Substitutions in an antibody Fv against 4a-hydroxytetrahydrobiopterin dehydratase

The target is 4a-hydroxytetrahydrobiopterin dehydratase from Bacillales.

Target sequence: MEDVKVQAEKMDGWSVENEVVIRKFKFVKYLDGISFAEKIGTYAESVQHHPFISIDYTTVTVSWTTHSKNALTEKDIAAAKACNNLYRLFN

Starting Fv, numbered sequentially along each chain: VH: QITLKESGPTLVKPTQTLTLTCTVSGFSLTAYGVHWIRQPPGKALEWLGVILLTGKAHYNAAFMSRLTITKDNSKNQVVLTMNNMDPVDTATYYCARLDGFTYALDYWGQGTLVTVSS VL: DIQMTQSPSSLSASVGDRVTITCKASQDIDKYLAWYQQKPGKAPKLLIYDATSRQTGVPDRFSGSGYGTDFTFTISSLQPEDIATYFCQQSNDYPLTFGQGTKLEIK

Computed backbone of the complex, before any changes:
Amino acid sequence: MEDVKVQAEKMDGWSVENEVVIRKFKFVKYLDGISFAEKIGTYAESVQHHPFISIDYTTVTVSWTTHSKNALTEKDIAAAKACNNLYRLFN
Amino acid sequence: QITLKESGPTLVKPTQTLTLTCTVSGFSLTAYGVHWIRQPPGKALEWLGVILLTGKAHYNAAFMSRLTITKDNSKNQVVLTMNNMDPVDTATYYCARLDGFTYALDYWGQGTLVTVSS
Amino acid sequence: DIQMTQSPSSLSASVGDRVTITCKASQDIDKYLAWYQQKPGKAPKLLIYDATSRQTGVPDRFSGSGYGTDFTFTISSLQPEDIATYFCQQSNDYPLTFGQGTKLEIK
């Protein structure tokens, strides 16, 4: 949906690539990145919408898309914003 | 059972430094940040600052020059230090936990009234 | 700083009445608004988070609505034990900020 893609482009720290929103999150400690990924997992289970998560030392990369639609939806926008708020617990 | 409890002096003189300790139980300071909020008698709540699970602190700019928040994870203690107290700083001081799921202050201490007077 | 403005500042109602309190943010805070109940001499108690979600153990007569800048808190049928001051609070940005409170009294 055009409105969803416009919303995606406005989100702090997220880039849009091929119907996916992606953000890298930086941490000082490796275990803070693990804790962040765990908190994202708890959110994902609560809303039944799950991301791709990659952990490379102190960088956590998170990607959202709606696989059933092969596109971005409002679920991806809400999830990306939730990740930004969870990151505030660390910064 | 999740609890927070504020302790420290209830009376300080103008210009003195206030030190309050928040002792927590039922959760780890490595998993949750702890916030300090005060409420002058009959007035609105004022957010003072937070110490995050990482040990980083954020302060309300209005108090930043005289406010320090520290913690000791192993003692389950968070410490508020506020320099140069003034009678307008008379308030009930609370510590509270912010939960990452609700993103709200879900558990509060009972509060401690601190009076600043000659 | 995000200013939170509550209306009304005080309110009298009868048991069984529907009570509505509003809260306006000075800028968009998405859904990141909480409502608290504070009884005299006590710490605030969380009732509503994410603008609309009830905290565990909170009676279903308490509800919240709104998004962005305009938020509403409702007690569907006022009970005697609901005498308190109610505060909204935004958690979208630091510093966290509170509404000035609404003092609710029973007629």

The structures and binding effects described here, however plausible, are computed and not measured.

1. The first mutant carries heavy-chain Y103K, replacing a tyrosine that lies against target N85, R88 and L89 and hydrogen-bonds to R88. With this substitution, predicted binding weakens sharply, and the starting design remains the parent sequence. No reliable bound structure emerges, but lysine probably suffers from bringing a positive charge close to R88.

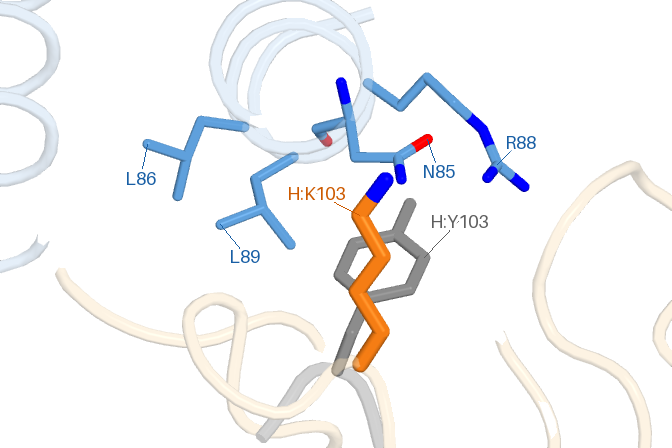
Heavy-chain Y103K laid onto the parent's pose near target N85, R88 and L89, with the old side chain gray, the new one orange and target residues blue. Each close-up shows one of several predicted models, with close polar atoms joined by dashes; the text goes by what most predictions agree on, which may be fewer bonds.

2. Heavy-chain F101Y adds a hydroxyl to a ring that rests on target S46. The binder is modified by just this one group, and its predicted affinity falls. The mutant cannot be placed on the target with confidence, so contacts offer no explanation.

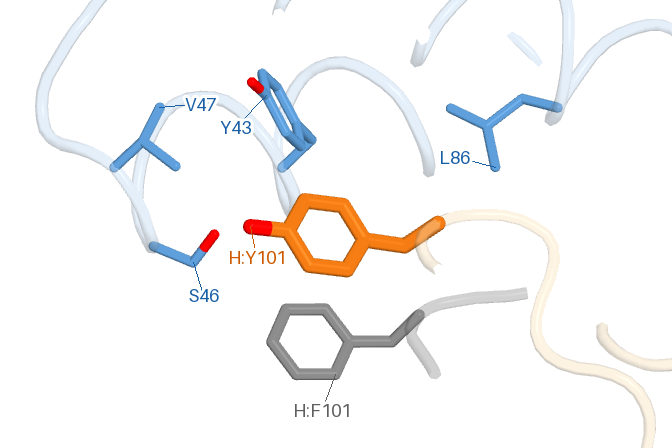
Heavy-chain F101Y beside target Y43, S46, V47 and L86.

3. Heavy-chain L53D replaces a leucine nestled against target L89 and F90. With aspartate in place, the binder is expected to bind far worse. Its pose is uncertain, but a carboxylate, which prefers water, is probably a poor partner for two hydrophobic side chains.

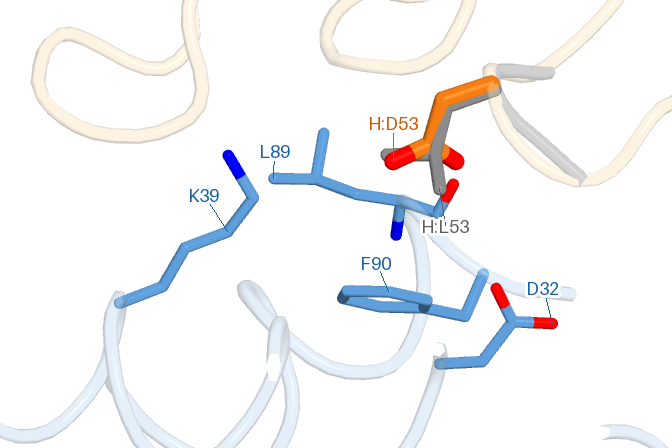
Heavy-chain L53D laid onto the parent's pose near target D32, K39, L89 and F90.

4. This mutant combines heavy-chain T54L and F101Q. The threonine touches target F90 and hydrogen-bonds to its backbone, while the phenylalanine meets target S46. With both substitutions, modelled binding weakens, and no dependable pose results. Leucine's side chain cannot make the threonine's hydrogen bond, though either change could be responsible.

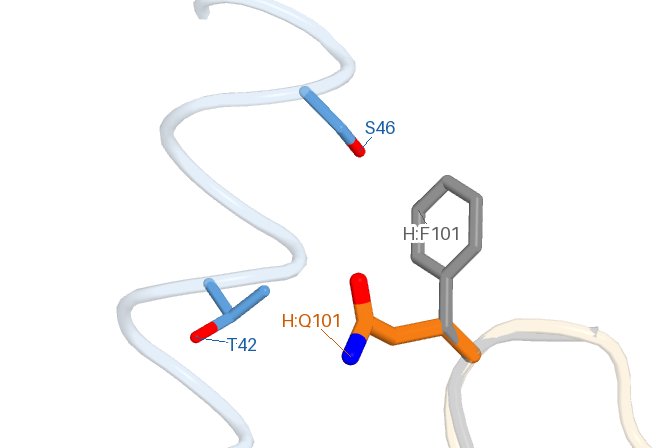
Heavy-chain F101Q laid onto the parent's pose near target T42 and S46.

5. Heavy-chain L52S shortens a side chain that spans target L89, F90 and N91. Through this substitution, the binder's computed affinity falls. The bound arrangement is unresolved, but a small, polar serine probably cannot reproduce leucine's nonpolar fit.

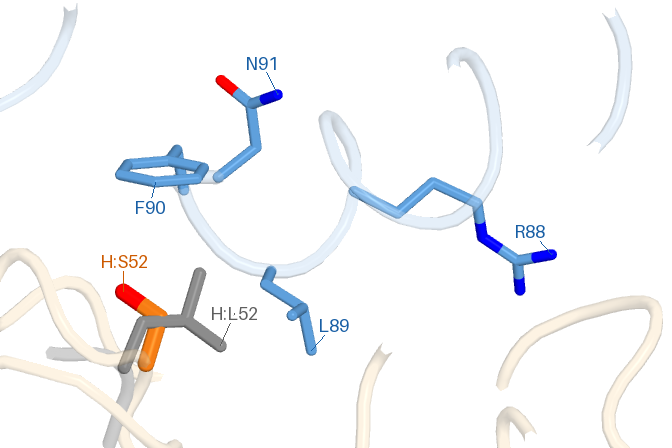
Heavy-chain L52S beside target R88, L89, F90 and N91.

6. Heavy-chain K56T replaces a lysine that leans on target N91. With threonine in place, the binder is predicted to bind worse. The shorter side chain may fail to reach N91, although there is no trustworthy pose to confirm this.

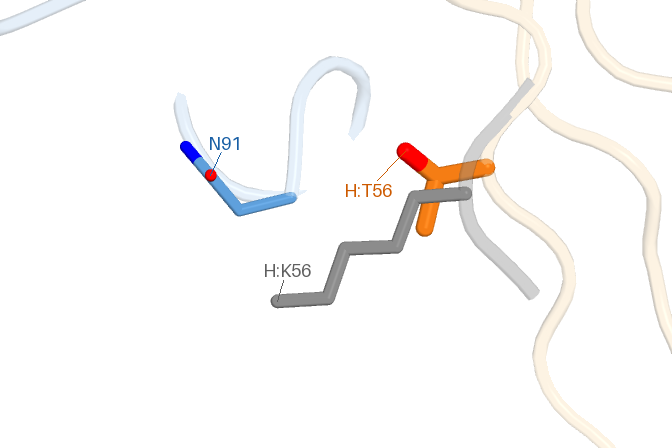
Heavy-chain K56T beside target N91.

7. Heavy-chain L52Q and F101T together alter the leucine on target L89, F90 and N91 and the phenylalanine on target S46. With this pair, predicted binding weakens greatly. The pose is again uncertain. Trading two hydrophobic side chains for polar ones likely costs packing, but their shares cannot be separated.

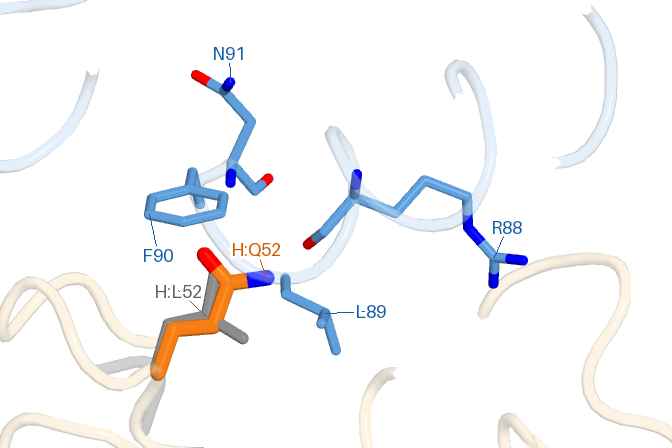
Heavy-chain L52Q laid onto the parent's pose near target R88, L89, F90 and N91.

8. Heavy-chain Y103L is paired with light-chain N92Y. The old tyrosine contacts target N85, R88 and L89, and both it and the asparagine's backbone hydrogen-bond to R88. So modified, the binder holds about steady in predicted affinity, and the parent sequence is unchanged. Leucine still meets N85 and R88, and the light-chain backbone bond survives, while heavy-chain H58 loses its bond to the backbone of target N91. The ring at heavy-chain 103 seems dispensable, unless N92Y compensates for it.

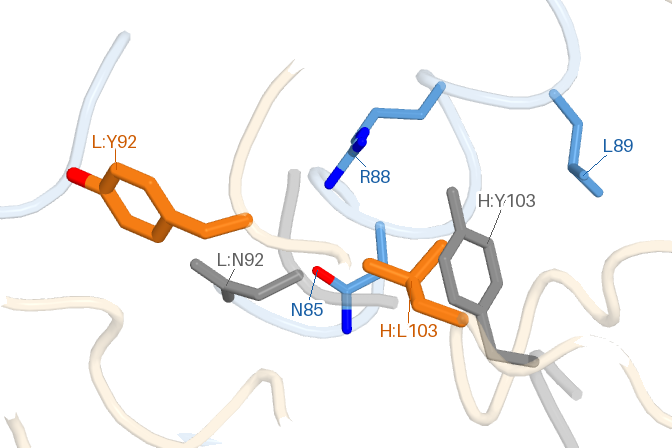
Heavy-chain Y103L and light-chain N92Y beside target N85, R88 and L89.

9. Heavy-chain A31D and F101I replace an alanine whose backbone hydrogen-bonds to target K39 and the phenylalanine on target S46. With both in place, the binder is expected to bind better, and this mutant becomes the parent sequence. Aspartate keeps the backbone bond and adds a salt bridge to K39. Isoleucine settles against target Y43 and L86, and its backbone bonds to N85. Light-chain Y32 shifts its packing from target N85 to R88, and heavy-chain Y103 leaves target L89. Either the hydrophobic fit or the new charge pair could underlie the gain.

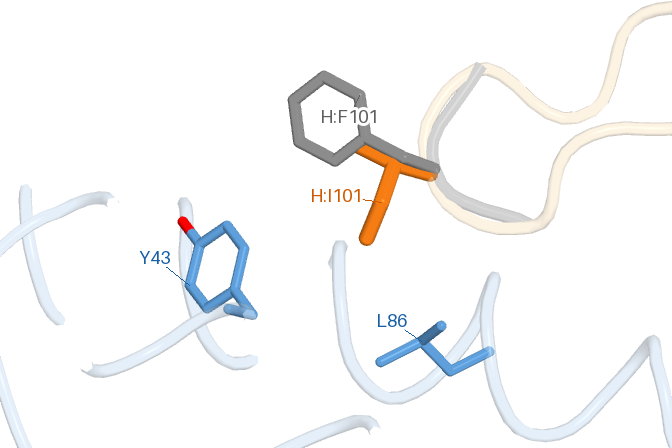
Heavy-chain F101I beside target Y43 and L86, with the old binder laid onto the new pose.

10. Heavy-chain Y103L now comes with light-chain L96F. The tyrosine rests on target N85 and R88, whereas the light-chain leucine has no consistent target contact. With these substitutions, predicted binding improves, and both join the parent sequence. The new leucine preserves the tyrosine's packing and the phenylalanine just grazes R88, which light-chain Y32 no longer rests against. The pair may fit better around the arginine, but neither can be credited alone.

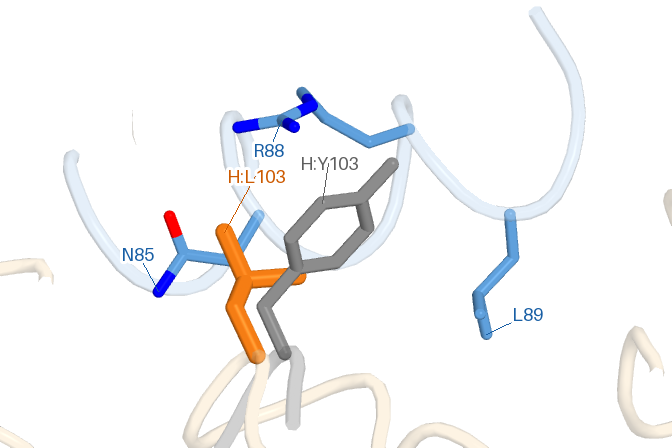
Heavy-chain Y103L beside target N85, R88 and L89.

11. Heavy-chain D31N neutralizes the aspartate that holds target K39 by a salt bridge and a backbone hydrogen bond. Through this change, computed affinity stays about level, and the parent sequence keeps aspartate. Asparagine retains only the backbone bond, suggesting that this salt bridge contributes little.

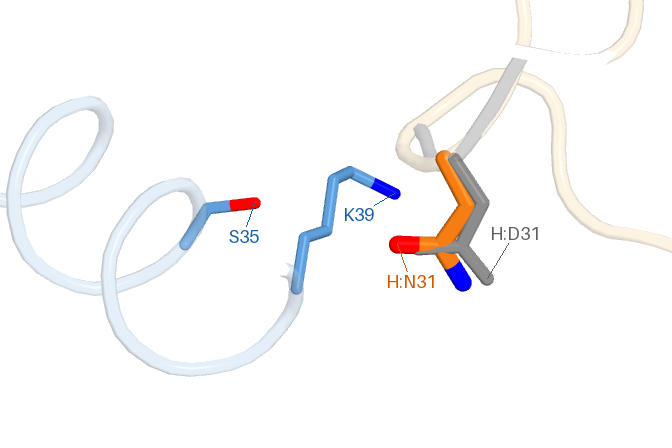
Heavy-chain D31N beside target S35 and K39.

12. Heavy-chain G33A adds a methyl group where glycine makes no lasting contact with the target. With alanine in place, the binder is predicted to bind better, and the substitution is carried forward. Alanine only brushes target L89, but heavy-chain L53 gains a backbone-to-backbone hydrogen bond with that residue, and light-chain D30 forms a salt bridge with target K81. The benefit may be indirect, with the less flexible alanine steadying the loops.

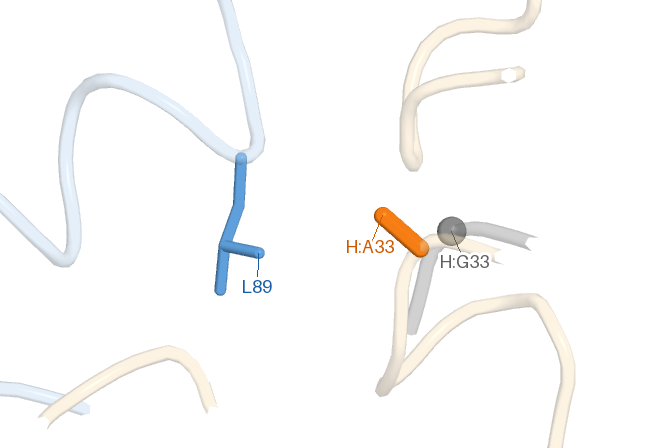
Heavy-chain G33A beside target L89.

13. Light-chain K31D reverses the charge of a lysine that has no stable partner on the target. With this substitution, modelled binding improves, giving a new parent sequence. The aspartate takes over the salt bridge to target K81 from light-chain D30. In the heavy chain, L53 reaches target K39, L103 packs further against target R88, and G100 bonds backbone to backbone with target L86, while D31 loses its backbone bond to K39. Turning a like charge near K81 into an opposite one probably helps the whole binder seat itself.

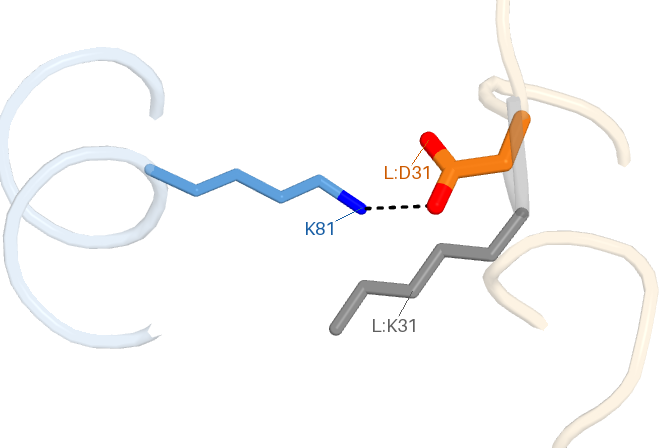
Light-chain K31D beside target K81.

14. Heavy-chain L103K replaces the leucine lying against target N85 and R88. Once the binder is modified this way, its predicted affinity falls. Lysine still touches N85 but puts its charge near R88, and the backbone bonds from heavy-chain G100 to target L86 and from light-chain S91 to R88 disappear. Repulsion is the likely cause, consistent with the first mutant.

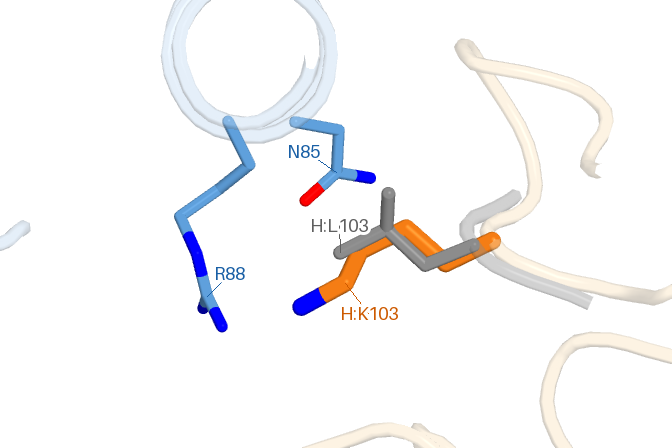
Heavy-chain L103K beside target N85 and R88.

15. Heavy-chain L52R replaces a leucine that now contacts target L89 and N91. With arginine in place, the binder is expected to bind worse. Arginine touches L89, F90 and N91 and even hydrogen-bonds to the N91 backbone, so the contacts do not explain the loss. Stripping water from its charge beside hydrophobic residues may cost more than they return, in keeping with the other polar replacements here.

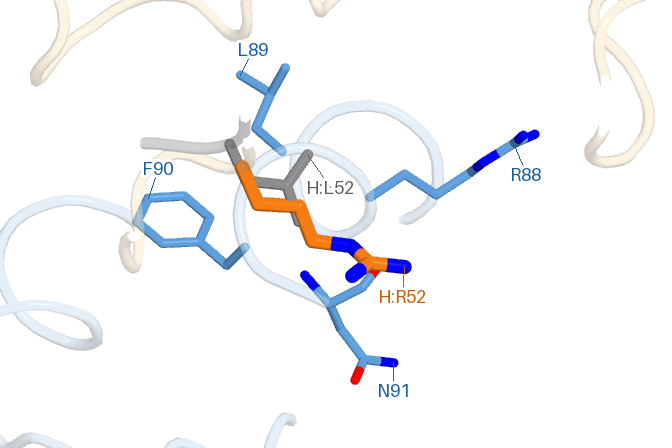
Heavy-chain L52R beside target R88, L89, F90 and N91.

16. Light-chain Q55E puts a negative charge where glutamine makes no regular target contact. With glutamate, predicted binding holds about steady, and the parent sequence stays as it is. The new residue also finds no partner, probably because it lies too far from the target.

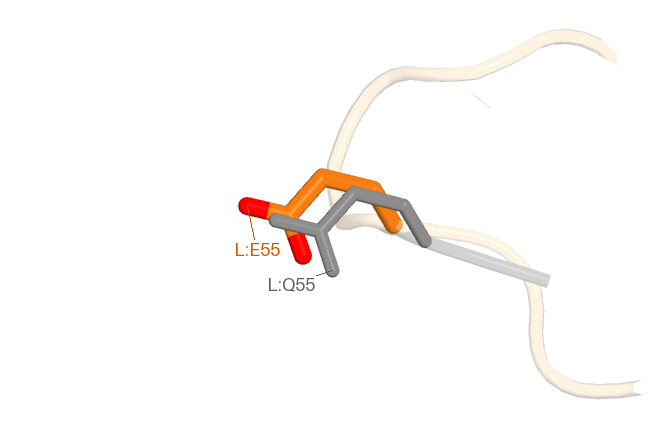
Light-chain Q55E, with no target residue near enough to draw.

17. Heavy-chain G100Q adds a side chain to a glycine that bonds backbone to backbone with target L86. Through this substitution, computed affinity falls, so glycine stays. Glutamine lies against target L86 and L89, and heavy-chain I101 reaches target A82, but the backbone bond is gone. Glycine may permit a close approach that the added packing cannot make up for.

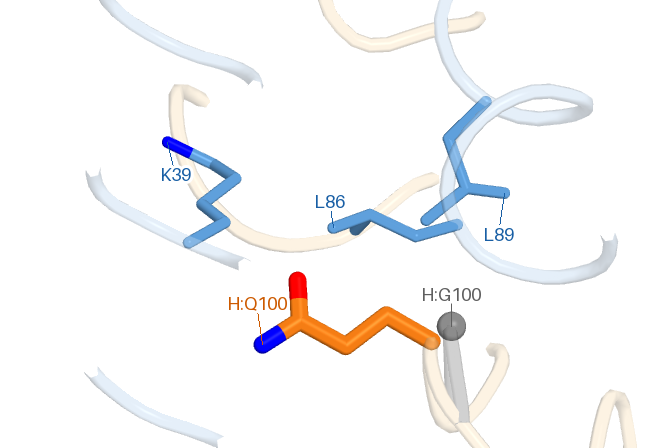
Heavy-chain G100Q beside target K39, L86 and L89.

The best design overall is mutant 13, which is predicted to bind far better than the start and has a confidently modelled interface. It carries heavy-chain A31D, G33A, F101I and Y103L, together with light-chain K31D and L96F.

Final sequence: VH: QITLKESGPTLVKPTQTLTLTCTVSGFSLTDYAVHWIRQPPGKALEWLGVILLTGKAHYNAAFMSRLTITKDNSKNQVVLTMNNMDPVDTATYYCARLDGITLALDYWGQGTLVTVSS VL: DIQMTQSPSSLSASVGDRVTITCKASQDIDDYLAWYQQKPGKAPKLLIYDATSRQTGVPDRFSGSGYGTDFTFTISSLQPEDIATYFCQQSNDYPFTFGQGTKLEIK

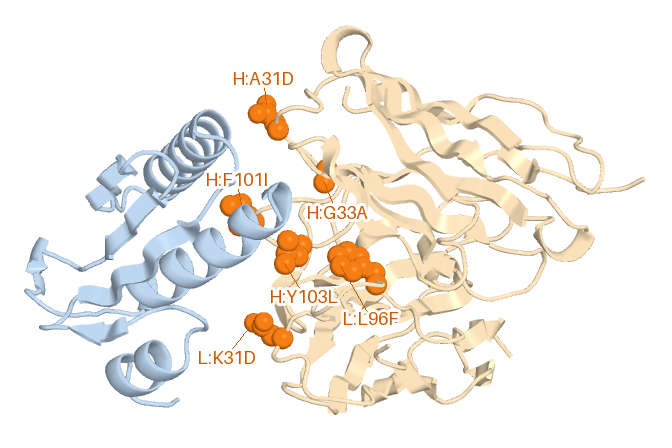
The whole final complex, with the target pale blue, the binder pale orange and the side chains that differ from the start as orange spheres.

The predictions favor a binder that covers target Y43, L86, L89 and F90 with aliphatic side chains: leucines at heavy-chain 52 and 53 and isoleucine at 101. Leucine also suits heavy-chain 103, against target N85 and R88, although both it and the isoleucine are tested only alongside other substitutions. Small residues are preferred close to this surface, with alanine at heavy-chain 33 and glycine at 100.

Around that core, the favored design hydrogen-bonds to target R88 through the backbones of light-chain S91 and N92, to N85 through light-chain Y32, and to N91 through heavy-chain H58. Acidic residues face the target's lysines. Light-chain D31 and D50 pair with K81, whereas opposite K39, neutral asparagine serves about as well as aspartate at heavy-chain 31.

In the heavy chain, the predictions disfavor a positive charge at 103, polar or charged replacements at 52 and 53, threonine for the lysine at 56, glutamine at 100 and tyrosine at 101. They appear to reward matching chemistry and intact backbone hydrogen bonds more than extra contacts alone.